# Editing a minibinder against a Nocardia GFA family protein

The target is a GFA family protein, or possibly one domain of it, from Nocardia sp. NBC_01388: MDGKFLSSVLGAQQLRSQVDGGCLCGNIRFSATGAPDFPHLCSCEHCQRLSGAPVMSWVSFPSEGFEWTGPGGEPTWFETFPQICRGFCPSCGSTMASKGDEEGLVGVTMMSLDDHTSLVPERQSFRPNAVPWLPIVGAQD

The starting design is a 91-residue minibinder: NPSSEDEFYKRIAKRMAREILELAKKLGVTDKELIELLKDVIKRGDLRDLKEYLRYFYHVLPLPEKLKKQIKKYLKIAKRYIKEDRKRKRQ

Computed backbone of the complex, before any changes:
């Protein structure tokens, strides 16, 4: 086997985009190999009450190539709309996932990512519900 | 071409929000949250926000059946356009 073949195999493996993430305690973890979709903030009531924060940050990944990899398996799912769920770690309380809104996608909270620095949300949903003491991402005056 | 297609989706979102708001007015709906969220889409043309708002209206708000039917129709259309836009941007 020549060195060109080995270099080609390693190069192809490094070209696959893989991100990893998890909850605070490590019980619930995930990996995703697909392209991220729609990094954004949300100030809806569900996001505010479920997190205790004025906004949550989200990004979705294709469910193909998304796996739960931690010792706790999948998060615990809570239904917020018919067939649309929010996921949290039952051990540490981290809110970290959503599913069911769009077939073929899994949502995660951006702060669950091990490396979130390359994803910059430029939009905020439910702006009319935002608190007045926190600037709105993507607002133009 | 990407910026002209972004403007297309913006115009579509605004039009759907206006039509739902007009039907709501004809039916006597005065829910302030619905009105504020639809005005937000009319101002900014955010199609993904429209999808989120329509889903909320359909499942949570006590609305006349005629209005819920139009909301459900436009929710399906918004989901289709979002999926099409996602495919285009993966190029």
């Amino acid at each position: 086997m020549d060195g060109k073949f080995l270099s080609s195999v390693l190069g192809a493996q490094q070209l696959r985009s893989q991100v990893d993430g998890g909850c605070l305690c490590g019980n619930i973890r995930f990996s995703a190999t697909g392209a991220p979709d729609f990094p954004h903030l949300c100030s809806c009531e569900h996001c505010q009450r479920l997190s205790g924060a004025p906004v949550m940050s989200w990004v979705s990944f294709p469910s193909e190539g998304f796996e739960w990899t931690g010792p706790g398996g999948e998060p615990t799912w809570f239904e917020t709309f018919p067939q649309i769920c929010r996921g949290f770690c039952p051990s540490c309380g981290s809110t970290m996932a959503s599913k069911g809104d769009e077939e073929g996608l899994v949502g995660v909270t951006m702060m669950s990512l091990d490396d979130h620095t390359s994803l910059v949300p430029e939009r905020q949903s439910f702006r009319p519900n935002a608190v007045p003491w926190l600037p709105i991402v993507g607002a133009q005056d | 071409n990407p910026s002209s297609e972004d403007e297309f989706y913006k115009r579509i979102a605004k039009r759907m929000a206006r039509e739902i708001l007009e039907l709501a007015k004809k039916l006597g709906v005065t829910d302030k949250e619905l009105i504020e969220l639809l005005k937000d889409v009319i101002k900014r043309g955010d199609l993904r926000d429209l999808k989120e708002y329509l889903r909320y209206f359909y499942h949570v708000l006590p609305l006349p059946e005629k209005l819920k039917k139009q909301i459900k129709k436009y929710l399906k259309i918004a989901k289709r356009y979002i999926k099409e836009d996602r495919k285009r941007k993966r190029q």

The site combines a hydrophobic patch (target F81, P82 and I84), acidic loop residues (D37, D101 and E102) and the stretch from R123 to P128, where arginines flank F126. The binder faces it mainly with helices 2 and 3. All structures, and all verdicts on binding, come from computation rather than experiment. Edits always name binder residues, and each mutant is built on the running best.

## T30D/K43L/E52S/H59Y

Binder T30 and K43 make no lasting target contact. E52 rests on target F126 near the like-charged D101, and H59 touches target P82.

The mutant scores above the start and becomes the running best. S52 keeps the F126 contact, while Y59 reaches both F81 and P82. Less repulsion and broader aromatic contact may both help, though neither is isolated.

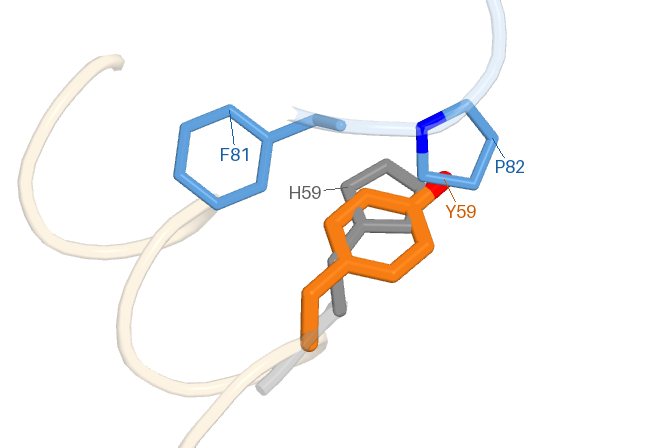
H59Y beside target F81 and P82, with the old side chain gray, the new one orange and target residues blue. In every panel, a dashed line is a polar contact in that particular model; only those that persist from model to model count as bonds in the text.

## L37F/Y53W/R55N/Y56F

Binder L37 lies against target F126 and P128, and Y53 contacts F126 and hydrogen-bonds to its backbone. R55 spans target F81, I84 and D101, while Y56 grazes F81 and F126.

This mutant scores far below the running best. The new aromatics all reach F126, but W53 lacks the hydrogen bond and N55 loses F81 and the D101 salt bridge. Larger rings may crowd the surface around F126.

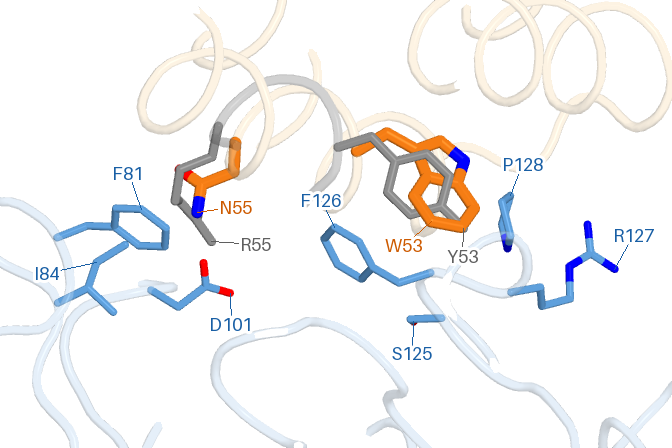
Y53W and R55N with target F81, I84, D101 and S125 to P128.

## D40N/R44Q/D46N/Y58D

Binder D40 touches target P128, R44 meets the like-charged R127, and D46 forms a salt bridge with R123. Y58 has no regular target partner.

The result falls far below the running best, and the complex cannot be modelled reliably. Removing acids near the target's arginines may hurt, as may D58 disturbing helix 3.

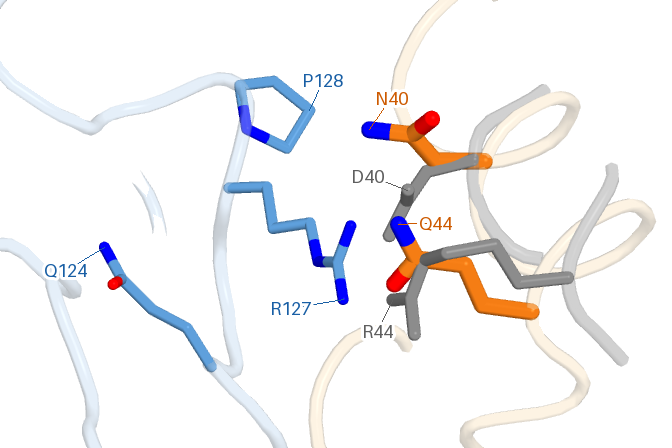
R44Q and D40N near target Q124, R127 and P128, with the mutant laid onto the earlier design's pose.

## D49E/Y59H

Binder D49 hydrogen-bonds to target S125, and Y59 covers F81 and P82.

The mutant scores about level with the running best and is set aside. E49 touches S125 without the hydrogen bond, and H59 retains both neighbors. New salt bridges, from binder D40 to target R127 and binder R48 to target E102, may offset the loss.

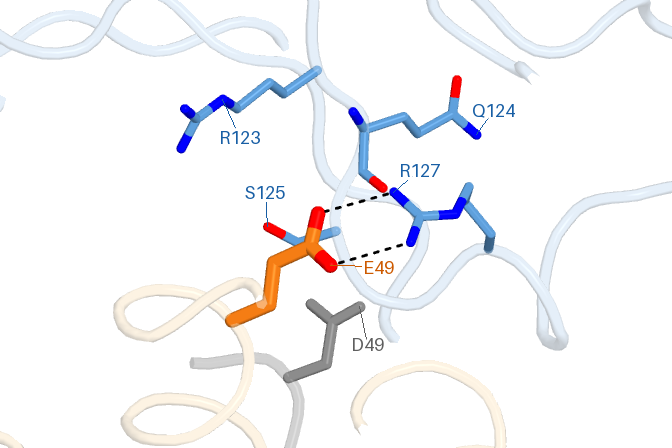
D49E with target R123, Q124, S125 and R127.

## R44E/D46A

Binder R44 sets a positive charge against target R127, while D46 pairs with target R123.

Scoring above the running best, this mutant replaces it. E44 and binder D40 now form salt bridges with R127. A46 still touches R123, whose charge pairs with binder D49 instead. Turning repulsion into attraction is the likely benefit.

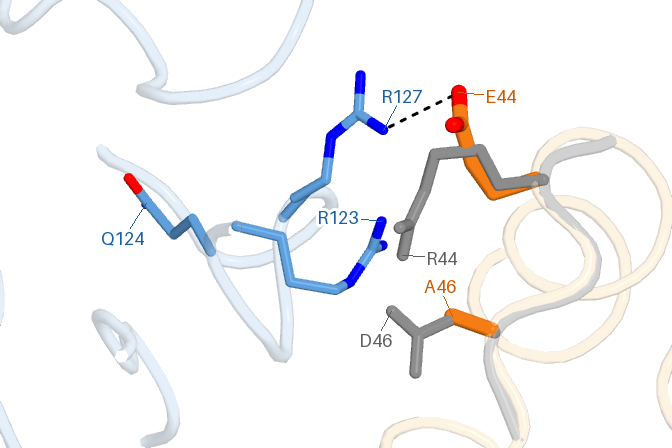
R44E and D46A with target R123, Q124 and R127.

## E44M/Y59V

Binder E44 pairs with target R127, and Y59 lies over F81 and P82.

The mutant scores below the running best. Both replacements keep their neighbors, but methionine cannot form the salt bridge, and binder R55 slips off F81. Lost charge pairing and a smaller side chain at 59 could each contribute.

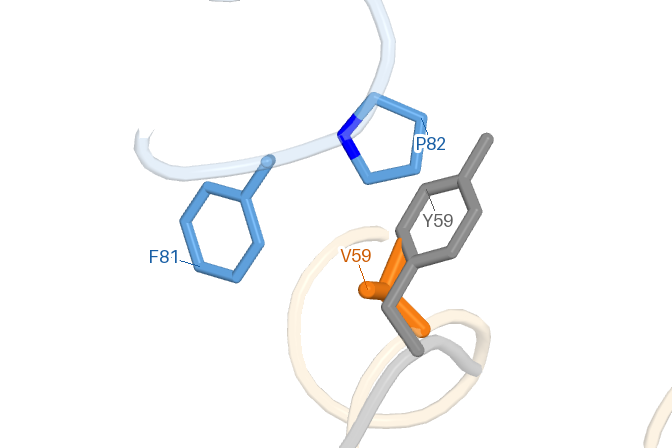
Y59V with target F81 and P82.

## D31Q/R55Q

Binder D31 makes no consistent target contact. R55 leans on target F81 and I84 and pairs with D101.

The score is essentially unchanged, and the running best stays. Q55 keeps both hydrophobic contacts and hydrogen-bonds to D101, suggesting that this position needs no positive charge.

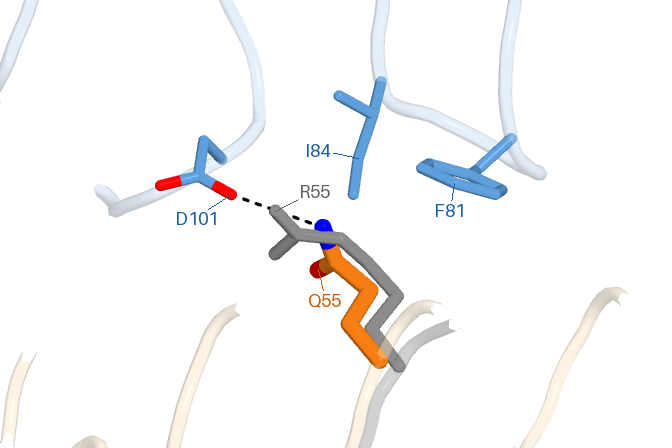
R55Q with target F81, I84 and D101.

## A46D/K51H

Binder A46 touches target R123, and K51 forms salt bridges with target D101 and E102.

This pair scores below the running best. D46 regains its R123 bridge, but binder E44 loses R127 and H51 only brushes D101. Shorter and mostly neutral, histidine is probably a poor substitute for lysine here.

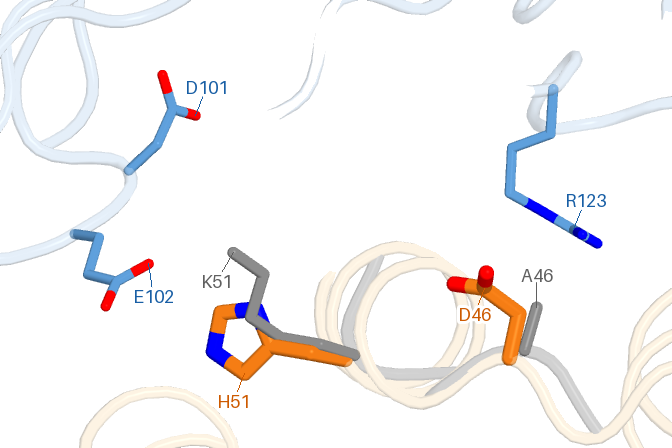
A46D and K51H with target D101, E102 and R123.

## E44R/Y59H

Binder E44 pairs with target R127, and Y59 contacts F81 and P82.

Restoring these starting residues gives a score below the running best. R44 again faces a like charge, and H59 touches only P82. Since H59 was tolerated alongside D49E, the repulsion is the likelier cause.

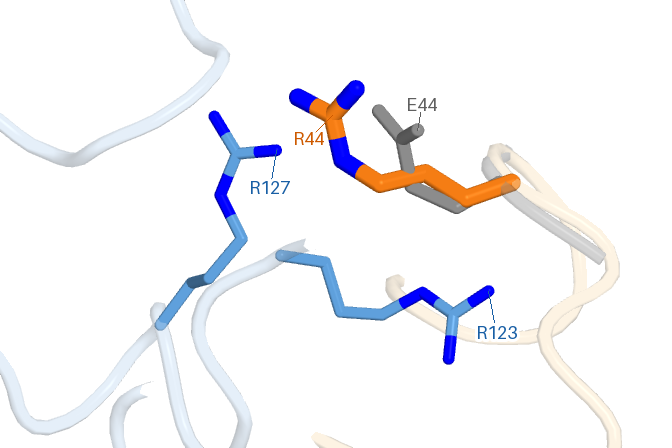
E44R with target R123 and R127.

## Y53V/R55V

Binder Y53 meets both the ring and backbone of target F126, while R55 contacts F81, I84 and D101.

The mutant scores roughly even with the running best and is not carried forward. V53 keeps F126 and V55 keeps F81, without either polar bond. Those bonds appear dispensable here, although new links from binder E33 to target N129 and binder E44 to target R123 may compensate.

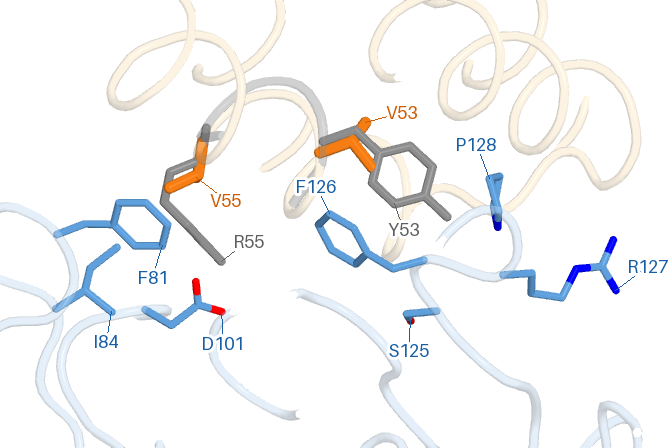
R55V and Y53V with target F81, I84, D101 and S125 to P128.

## R48W/R55V

Binder R48 pairs with target D37 and rests on F38. R55 reaches target F81, I84 and D101.

Here the score drops below the running best. W48 touches target F38 and H40 and hydrogen-bonds to E102, but gives up D37, while V55 keeps only F81. Because V55 was tolerated with Y53V, losing the charge at 48 is the more probable cost.

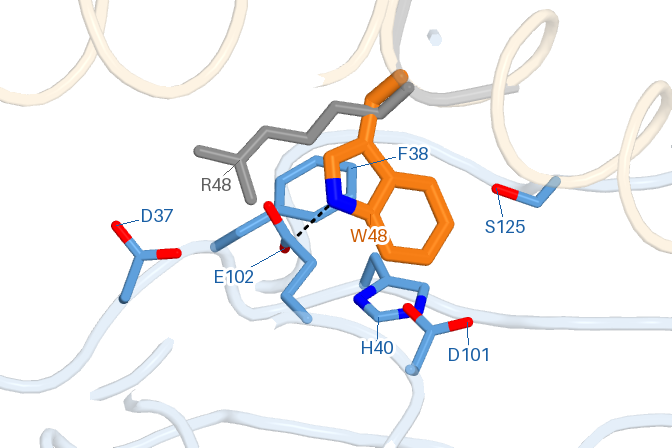
R48W with target D37, F38, H40, D101, E102 and S125.

## K51F/Y59F

Binder K51 bridges target D101 and E102, and Y59 covers F81 and P82.

The mutant scores below the running best. F51 hardly reaches D101, and F59 retains only P82. As with K51H, the acidic loop loses its lysine partner, a plausible cause that the accompanying edit leaves unproven.

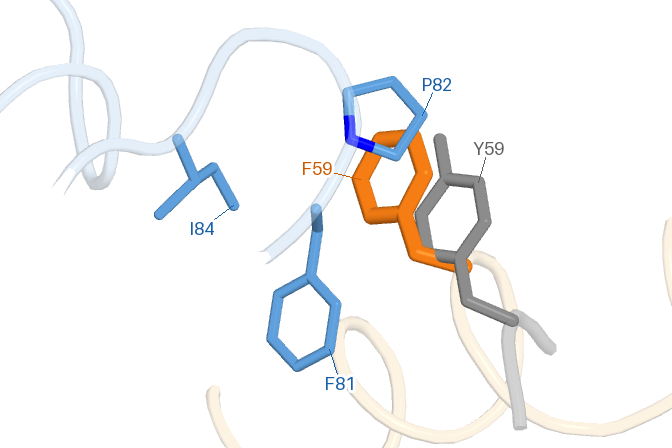
Y59F with target F81, P82 and I84.

## E36L/Y59M

Binder E36 lies against target P128, and Y59 against F81 and P82.

This combination also scores below the running best. L36 nearly loses P128. M59 keeps both neighbors, but binder R55 leaves F81, as it did with V59. A ring at 59 may help organize this patch.

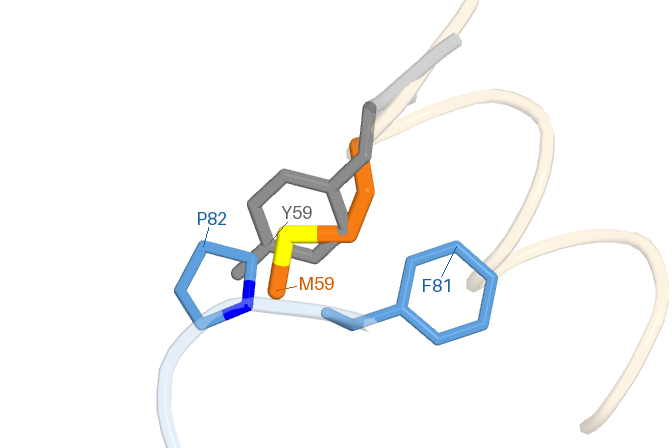
Y59M with target F81 and P82.

## D49L/Y53D/R55V/R86Y

Binder D49 bonds to target R123 and S125, Y53 to F126, and R55 to D101. R86 touches target D37 and L105 and pairs with E102.

The score comes in below the running best. L49, V55 and Y86 keep some contact but none of those polar bonds, and D53 scarcely meets F126. The losses probably add up, and aspartate is an unlikely partner for a hydrophobic ring.

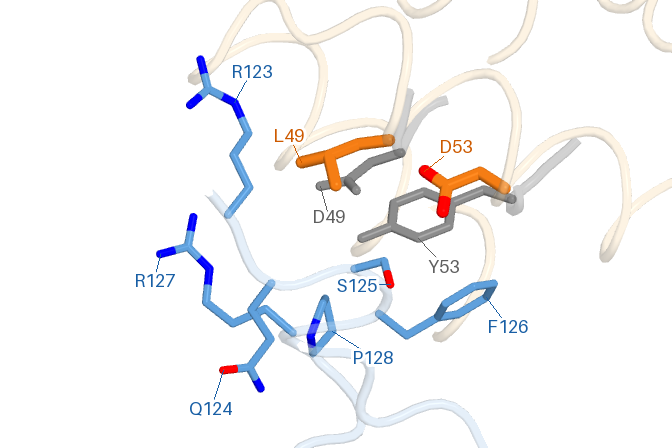
D49L and Y53D with target R123 to P128.

## L47I/F57I

Binder L47 and F57, both in helix 3, have no persistent target contact.

The mutant scores above the running best and takes its place. Neither isoleucine engages the target, yet salt bridges appear from binder D49 to target R127 and binder R86 to target D37. Altered packing within the binder may position these residues better, but direct contacts do not explain the gain.

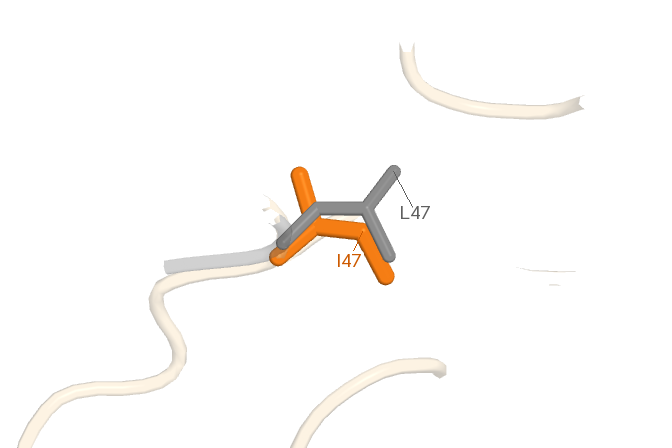
L47I, with no target residue close enough to be drawn.

## E44Q/R48N/Y53L/R86N

Binder E44 now touches target R127 without a salt bridge, and Y53 holds F126. R48 and R86 both pair with target D37, and R86 also with E102.

This mutant scores far below the running best. Q44 hydrogen-bonds to R127, N48 touches F38 and N86 hydrogen-bonds to E102, while L53 all but leaves F126. Stripping both arginines from the acidic patch likely accounts for much of the drop.

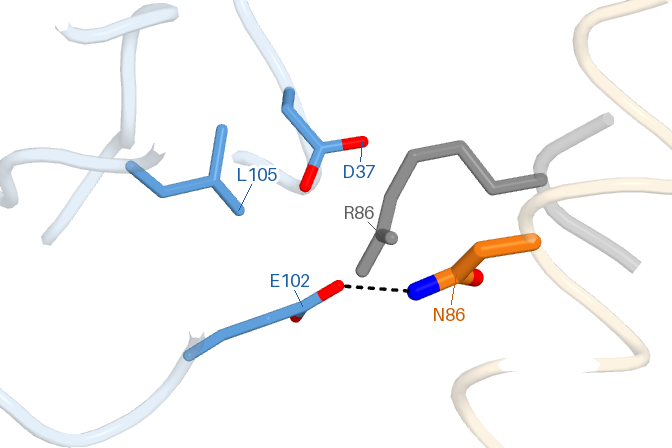
R86N with target D37, E102 and L105.

## D40N/I82M

Binder D40 pairs with target R127 and touches P128. Binder I82 just grazes target E102.

The pair scores below the running best. M82 makes fuller contact with E102, but N40 keeps only P128, and binder D49 also loses its R127 bridge. Weaker charge pairing around R127 is the probable reason.

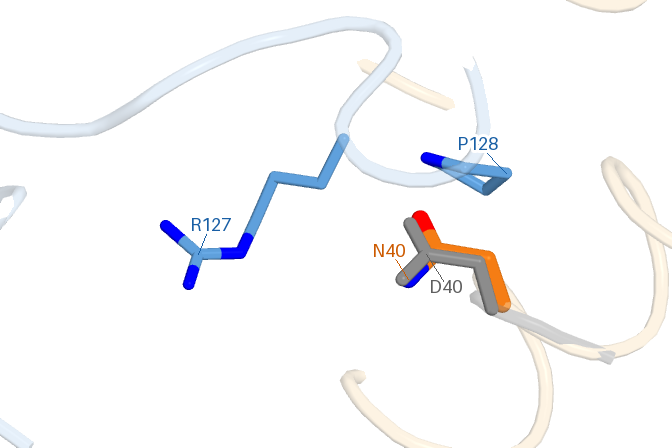
D40N with target R127 and P128.

## The final design and what the target wants

The overall best carries T30D/K43L/R44E/D46A/L47I/E52S/F57I/H59Y. It scores far above the start, and its interface is predicted with confidence: NPSSEDEFYKRIAKRMAREILELAKKLGVDDKELIELLKDVILEGAIRDLKSYLRYIYYVLPLPEKLKKQIKKYLKIAKRYIKEDRKRKRQ

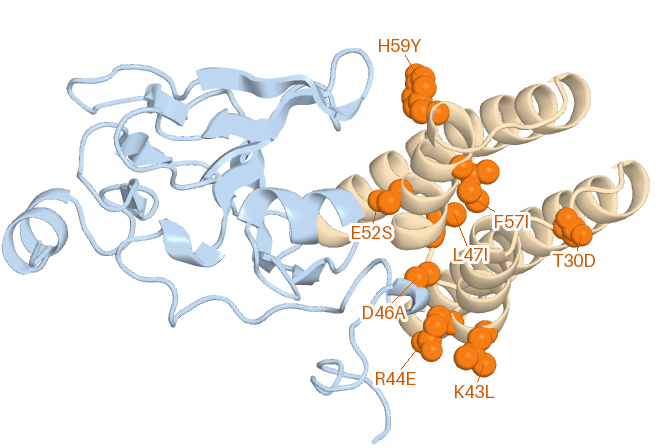
The final complex, with the target pale blue, the binder pale orange and side chains that differ from the start as orange spheres.

The predictions favor matching each of the target's charged regions. Target R123 and R127 are best met by acids at binder positions 40, 44 and 49, with alanine sufficient at 46. Target D37, D101 and E102 suit long, basic side chains at binder 48, 51 and 86, and a small neutral residue at 52.

For the hydrophobic surfaces, the models favor binder L37 and Y53 against target F126, and Y59 over target F81 and P82. Valine at 53, histidine at 59, and glutamine or valine at 55 are tolerated in some combinations. Isoleucines at 47 and 57 help as a pair without engaging the target.

Since every mutant combines edits, these preferences remain inferences. The predictions argue against a positive charge at binder 44, neutralizing 40, 48, 51 or 86, and adding several larger rings around target F126.